The target is a type II toxin-antitoxin system PemK/MazF family toxin from Aureimonas.

Target sequence: MLTAISSATLLRRSPSGTAKRTRRATPIFRRGDIVRVPFPFVETNRTRNRPGLVVSNGTTSSRFGLLWVVMITGAGHEPWPEDVDVGPSHADFGLAIPSRIRVAKIAAISASQASLVGQIDKTILDAVMKRVRAIVGLD

Starting binder sequence: GEEEESLFYLNSVKATDEKTAHVRFISKATESNAARYAKLVKSRGYENVILELAMSPEKARRFARIFRPLFRVKVINVQ

Backbone model:
Amino acid sequence: MLTAISSATLLRRSPSGTAKRTRRATPIFRRGDIVRVPFPFVETNRTRNRPGLVVSNGTTSSRFGLLWVVMITGAGHEPWPEDVDVGPSHADFGLAIPSRIRVAKIAAISASQASLVGQIDKTILDAVMKRVRAIVGLD
Amino acid sequence: GEEEESLFYLNSVKATDEKTAHVRFISKATESNAARYAKLVKSRGYENVILELAMSPEKARRFARIFRPLFRVKVINVQ
């Protein structure tokens, strides 16, 4: 969560002199975006900031302030059957290390707690969405 | 922990208002990553970028050059 943005925004004044209930900036997210989010880990009863891939459409964010996010993890971990490899272009997407999209690990996350990292290629997104359809029984 | 988290990201963004993004790159980021990210950030409606660059002055100039065609840019170099 990038809470520092909210603090800086709160210090600004409108030129109109309007009373200052400052609004937090709300980023626009789209399916295929890579985001940094507080991802829940059941085993530790904690959240940890991790990269994730947005698989929900923009209406979910704009209406409900929510993103459906599948976890991204380092490629050094044991692979799961539903994993999709990010491939050699991971740095172009804002990821510092070789990574896998762990489609089976999904969470609903507040859009206000997410920050934009990058966007994957359409080919990778299509592979992920194929797995999502299979997991939810639509194939 | 937190060190594992920082190893995942070449860049981060904070929105400071509807039109302004605070974009930070670490020294490991590449110009290809920066160019792609600048276009992405522009597609989300930002017009102004505060660009925080934790890198050499020479690399910071190259990153700023990537952003300037798309945004009003203020550079913060932390090297």

All structures and outcomes here are a model's predictions, not laboratory measurements.

Binder Leu7 grazes target Ala96 and Ile97, Tyr9 rests on target Arg36, Pro51 and Val117, and Leu40 on target Leu116, Gly118 and Gln119. True or false: with phenylalanine in place of Leu7, lysine in place of Tyr9 and tryptophan in place of Leu40, predicted binding falls below that of the starting design. True, far below. No reliable pose emerges. Lysine may repel the target's arginine and tryptophan may crowd its site, but the edits cannot be separated.

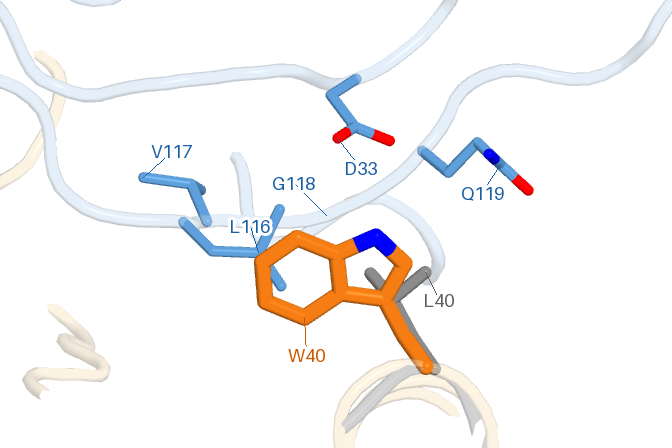
Tryptophan in place of Leu40, overlaid on the earlier pose near target Leu116 and Gln119, with the old side chain gray, the new orange and target residues blue. Each close-up shows one of several predicted models, with close polar atoms joined by dashes; a bond that most other predictions lack is treated as absent in the text.

Binder Tyr46, in a loop, only brushes target Pro27. Is predicted binding impaired by arginine in its place? Yes, severely, and the model cannot place the binder with confidence. So faint a contact does not explain this; perhaps the ring supports the binder's own fold.

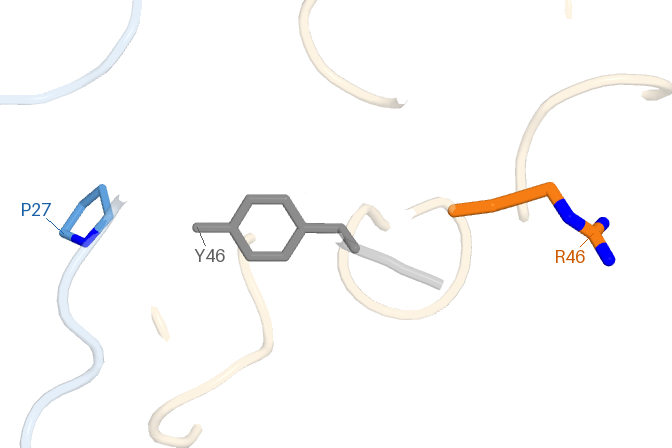
Arginine in place of Tyr46, overlaid on the earlier pose beside target Pro27.

Besides its packing, the binder's loop residue Tyr9 hydrogen-bonds to the backbone of target Arg50. Is glycine in its place expected to enhance or reduce affinity? It is expected to reduce it. The pose shifts, Gly9 pairs with the backbone of target Gly94, and binder Phe8 loses target Thr73 and Ala96. A side chain here probably helps keep the loop in register.

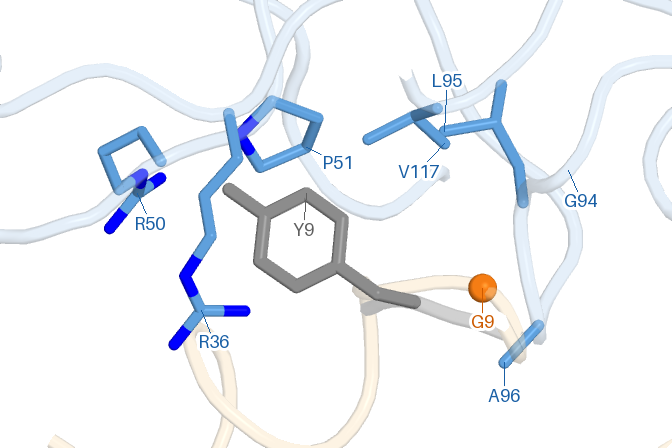
Glycine in place of Tyr9, with target Arg36, Pro51, Gly94 and Val117.

Binder Asn11 hydrogen-bonds to the backbone of target Val117, and Ser43 skims target Arg30. Binder Arg36, on the first helix, lies against target Asp92 and Phe93 and forms a salt bridge with Asp121. Would a design with aspartate in place of Asn11, tyrosine in place of Arg36 and lysine in place of Ser43 bind less well than the best design so far? Yes, far less well by prediction, with no dependable pose. Losing the arginine's charge is one plausible cause among several.

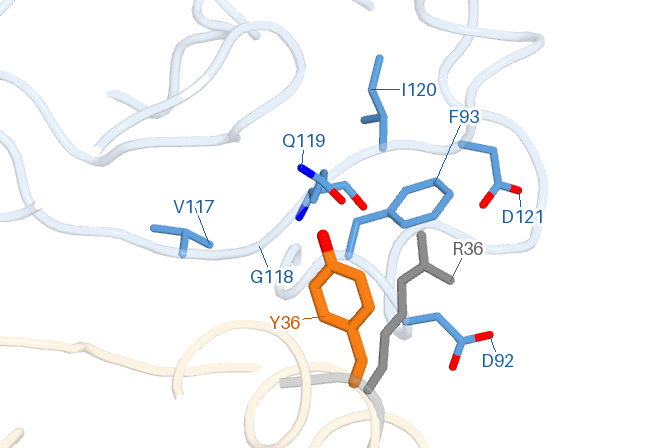
Tyrosine in place of Arg36, overlaid on the earlier pose near target Asp92, Phe93 and Asp121.

Binder Arg36 also hydrogen-bonds to the backbones of target Asp92 and Gln119, while Leu40, a turn along, covers target Leu116. Would you expect aspartate in place of Arg36 and lysine in place of Leu40 to destabilise the complex? Yes, it is likely greatly destabilised, and the binder's position becomes uncertain. Either edit could be responsible: one offers acid to an acidic patch, the other charge to a nonpolar contact.

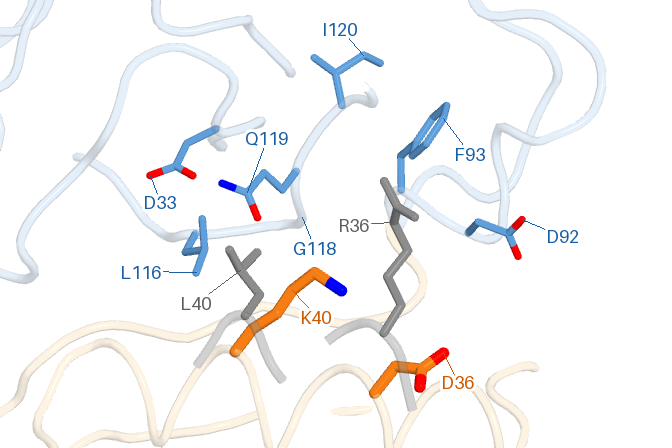
Aspartate and lysine in place of Arg36 and Leu40, with target Asp92, Leu116 and Gln119.

Binder Leu7 sits lightly against target Ala96 and Ile97, as Ser32 does against target Asp92. True or false: with phenylalanine in place of Leu7 and glutamate in place of Ser32, the binder no longer matches the best design so far. False; it is predicted to bind about as well, and neither edit is kept. Phe7 stays peripheral. Glu32 nears the like-charged Asp92, but binder Arg36 moves its salt bridge there from target Asp121, perhaps compensating.

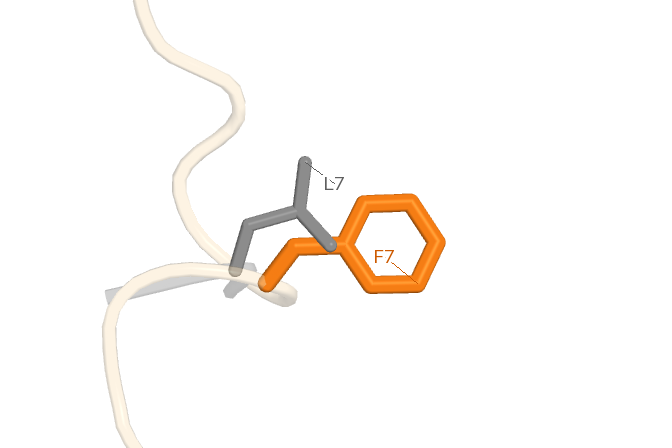
Phenylalanine in place of Leu7, with no target residue close enough to draw.

Binder Ser32 grazes target Asp92, while helix residue Arg44 forms a salt bridge with target Asp33, hydrogen-bonds to the Ile28 backbone and lies against Arg30. Is modelled binding impaired by glutamate in place of Ser32 and phenylalanine in place of Arg44? Yes, heavily. The pose shifts, Glu32 has no lasting contact, and Phe44 settles on target Leu116. Since Glu32 was tolerated in the previous design, suspicion falls on the arginine's lost polar bonds.

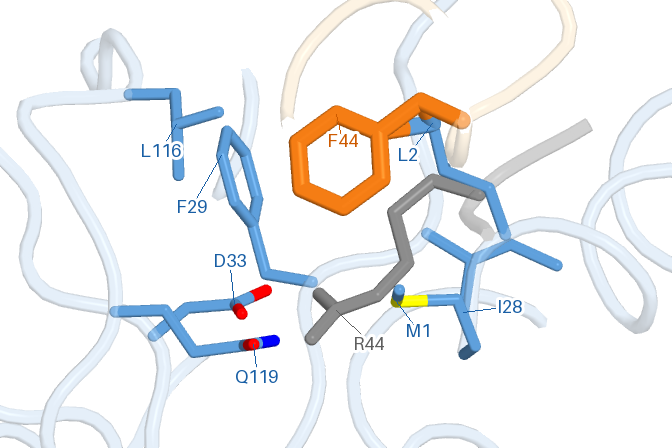
Phenylalanine in place of Arg44, with target Ile28, Asp33 and Leu116.

Binder Phe8 nestles against target Pro51, Thr73 and Ile97, and Ala15 brushes target Ala25. Are leucine in place of Phe8 and glycine in place of Ala15 expected to enhance or reduce affinity? Neither is expected, and the edits are dropped. Gly15 loses touch, while Leu8 gives up Thr73 but keeps Pro51, Ile97 and a backbone hydrogen bond to target Ala96. A smaller hydrophobic group apparently suffices.

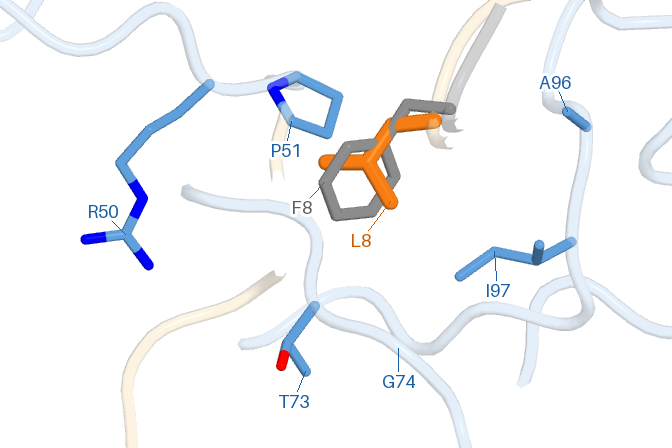
Leucine in place of Phe8, with target Pro51, Thr73, Ala96 and Ile97.

Ser12, on the binder's first strand, has no steady contact with the target. Would a design with glutamate in its place bind less well than the best design so far? No, it is predicted to bind far better, and Glu12 is carried forward. It forms a salt bridge with target Arg36 and a hydrogen bond with target Ser115. The longer, acidic side chain evidently reaches partners that serine could not.

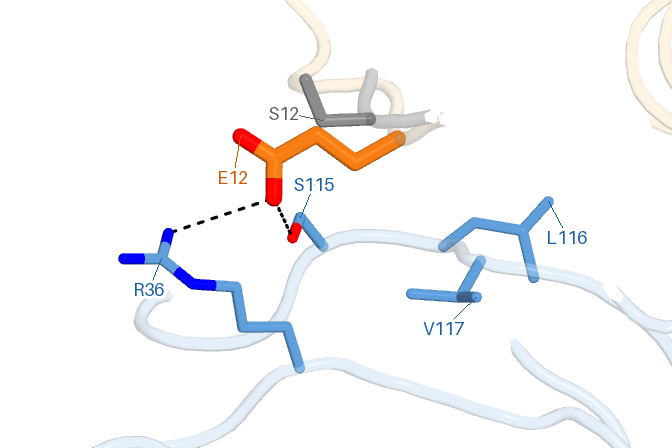
Glutamate in place of Ser12, with target Arg36 and Ser115.

Binder Glu3 contacts target His77 and Ile97, Glu5 pairs with target Arg36 and touches Asn49, and Ser43 skims target Arg30. Would you expect glutamine in place of Glu3, leucine in place of Glu5 and arginine in place of Ser43 to destabilise the complex? Yes, probably by a wide margin. Gln3 loses contact, Leu5 retains only Asn49, and Arg43 grazes target Arg30 and Gln119. Together the edits make the binder more positive, which likely suits this arginine-rich surface poorly.

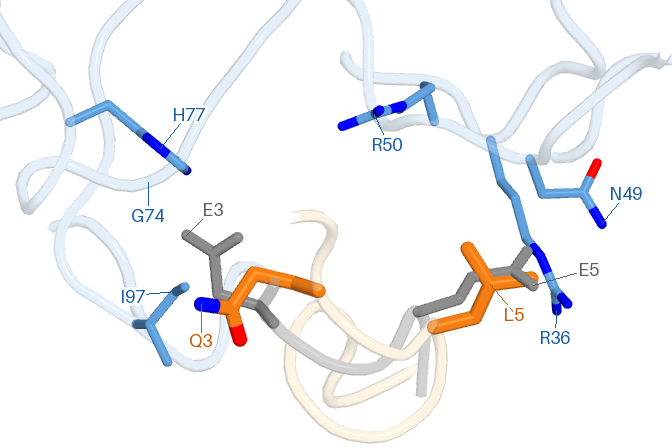
Glutamine and leucine in place of Glu3 and Glu5, with target Arg36, Asn49 and His77.

Binder Tyr9 rests on target Arg36, Pro51 and Val117, and Leu10 fills a site formed by target Ala91, Gly94, Leu95 and Ala96. True or false: with leucine in place of Tyr9 and histidine in place of Leu10, the binder falls short of the best design so far. False; predicted binding is about the same, and the edits are not kept. The loop slips by one residue, so Leu9 inherits the Leu10 site and His10 meets target Val117. That site seems to favor leucine from either position.

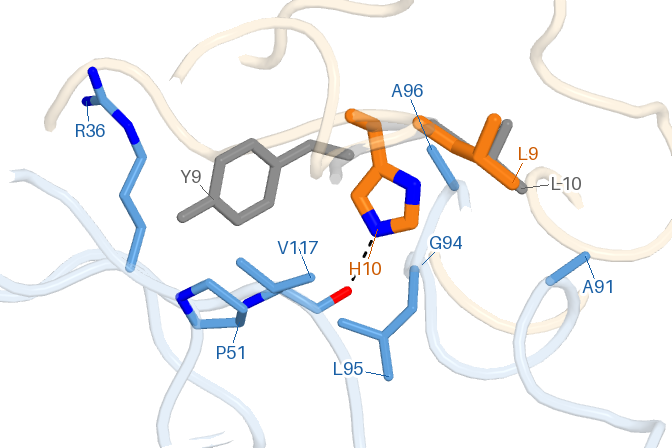
Leucine and histidine in place of Tyr9 and Leu10, with target Ala91, Gly94, Leu95 and Val117.

Binder Arg44 still holds target Asp33 and the Ile28 backbone, despite the nearby positive charge of target Arg30. Is predicted binding impaired by alanine in its place? Yes, drastically, leaving no trustworthy pose. This lone edit points to the arginine as an anchor, since neither alanine nor the earlier phenylalanine can supply its salt bridge or side-chain hydrogen bond.

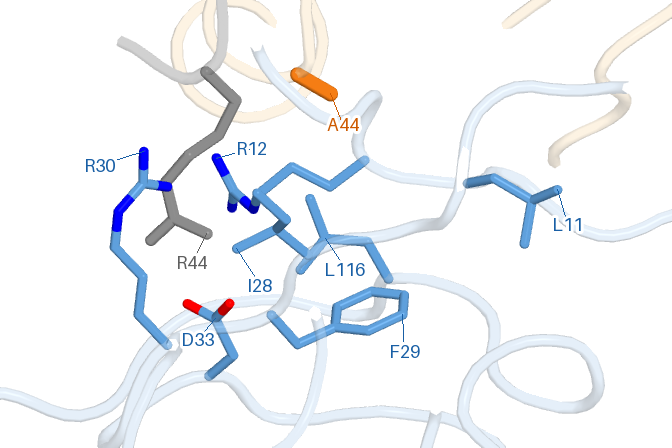
Alanine in place of Arg44, with target Ile28, Arg30 and Asp33.

Binder Tyr9 lies against target Arg36, Pro51 and Val117, while strand residue Thr16 has no regular partner. Are glutamate in place of Tyr9 and leucine in place of Thr16 expected to enhance or reduce affinity? They are expected to enhance it, and both are carried forward. Glu9 keeps the packing on target Arg36 and Val117 and adds a salt bridge to that arginine, which binder Glu5 releases. Leu16 makes no steady contact, so charge pairing is the likelier explanation, though it is not tested alone.

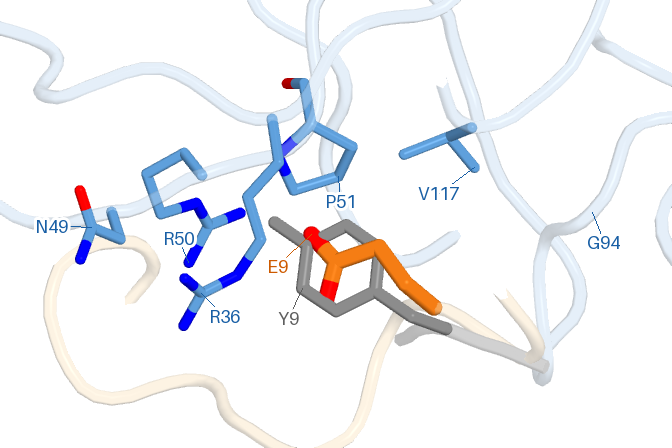
Glutamate in place of Tyr9, with target Arg36 and Val117.

Binder Asp17 and Tyr46 only just reach target Ala25 and Pro27, respectively. Would a design with phenylalanine in place of Asp17 and tryptophan in place of Tyr46 bind less well than the best design so far? Yes, much less well by prediction, and no convincing pose is found. The contacts offer little explanation.

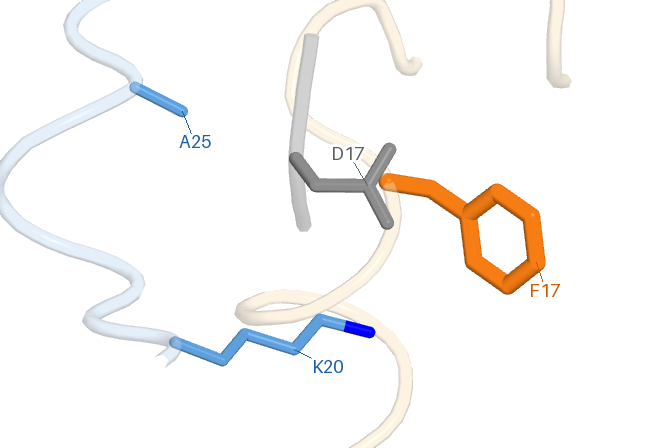
Phenylalanine in place of Asp17, overlaid on the earlier pose near target Lys20 and Ala25.

Binder Glu3 now forms salt bridges with target Arg46 and Arg48 and touches Phe41 and Thr44, while binder Tyr46 still brushes target Pro27. Would you expect phenylalanine in place of Glu3 and valine in place of Tyr46 to destabilise the complex? Yes, it is likely much less stable. The pose shifts, Phe3 merely grazes target His77, and Val46 loses contact. The missing salt bridges may matter, but so may Tyr46, whose replacement alone was costly.

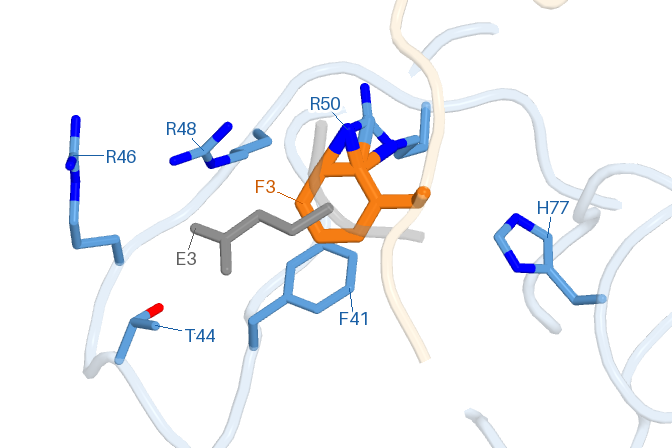
Phenylalanine in place of Glu3, with target Arg46, Arg48 and His77.

Binder Glu12 pairs with target Arg36 and rests on Ser115, and Lys28 hydrogen-bonds to the backbone of target Ala96. True or false: with arginine in place of both Glu12 and Lys28, the binder no longer matches the best design so far. True; predicted binding is far weaker. Arg12 presses against the like-charged target Arg36, and Arg28 scarcely reaches Ala96. Charge reversal is the likely cause, given what Glu12 brought alone, though the lost hydrogen bond may contribute.

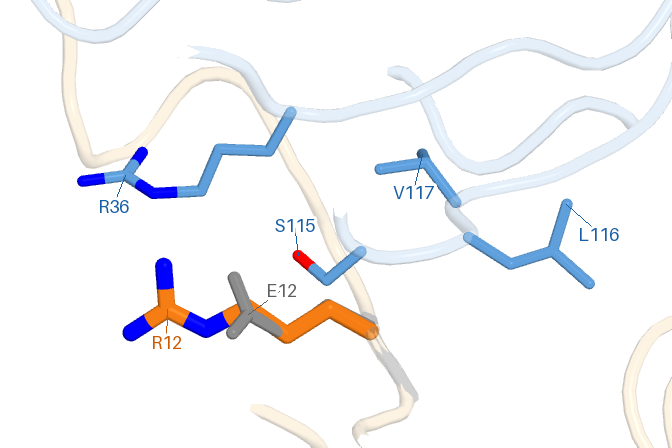
Arginine in place of Glu12, with target Arg36 and Ser115.

Binder Ser6 has no steady contact, Phe8 lies among target Arg50, Pro51, Thr73, Gly74 and Ile97, and Tyr37 touches target Val117 and hydrogen-bonds to the Leu116 backbone. Is predicted binding impaired by glycine in place of Ser6, tyrosine in place of Phe8 and leucine in place of Tyr37? No, it is enhanced, and all three are kept. Tyr8 retains much of the packing and adds hydrogen bonds to the backbones of target Thr73 and Gly74. Gly6 stays clear and Leu37 only grazes Val117, so the new hydroxyl is a plausible but unproven source of the gain.

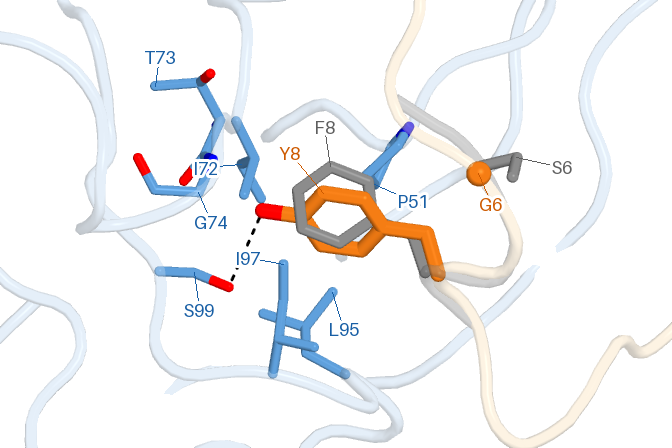
Tyrosine and glycine in place of Phe8 and Ser6, with target Pro51, Thr73, Gly74 and Ile97.

This design is the best overall, predicted to bind far better than the start, and carries Gly6, Tyr8, Glu9, Glu12, Leu16 and Leu37.

Final binder sequence: GEEEEGLYELNEVKALDEKTAHVRFISKATESNAARLAKLVKSRGYENVILELAMSPEKARRFARIFRPLFRVKVINVQ

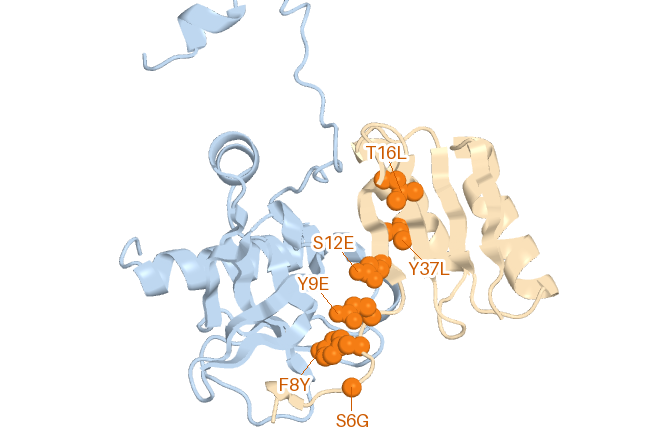
The final complex, target pale blue and binder pale orange, with side chains that differ from the start as orange spheres.

The predictions favor acidic side chains along the binder's opening stretch. Glu12, the clearest gain, sits by target Ser115, Glu9 pairs with target Arg36, and Glu2, Glu3 and Glu5 engage target Arg46, Arg48, Arg50, Arg102 and Lys105 between them. Position 8 suits a hydrophobic group against target Pro51 and Ile97, with tyrosine adding hydrogen bonds, and the site around target Leu95 suits Leu10. On the binder's helix, the predictions favor Arg44 for target Asp33 and, less directly, Arg36 for target Asp121 and Leu40 for target Leu116.

They disfavor glycine at binder position 9, positive charge facing target Arg36, and stripping the helix arginines or the early glutamates. Binder Tyr46 is also best left alone, since every design that replaces it is predicted to fare far worse despite its slight contact.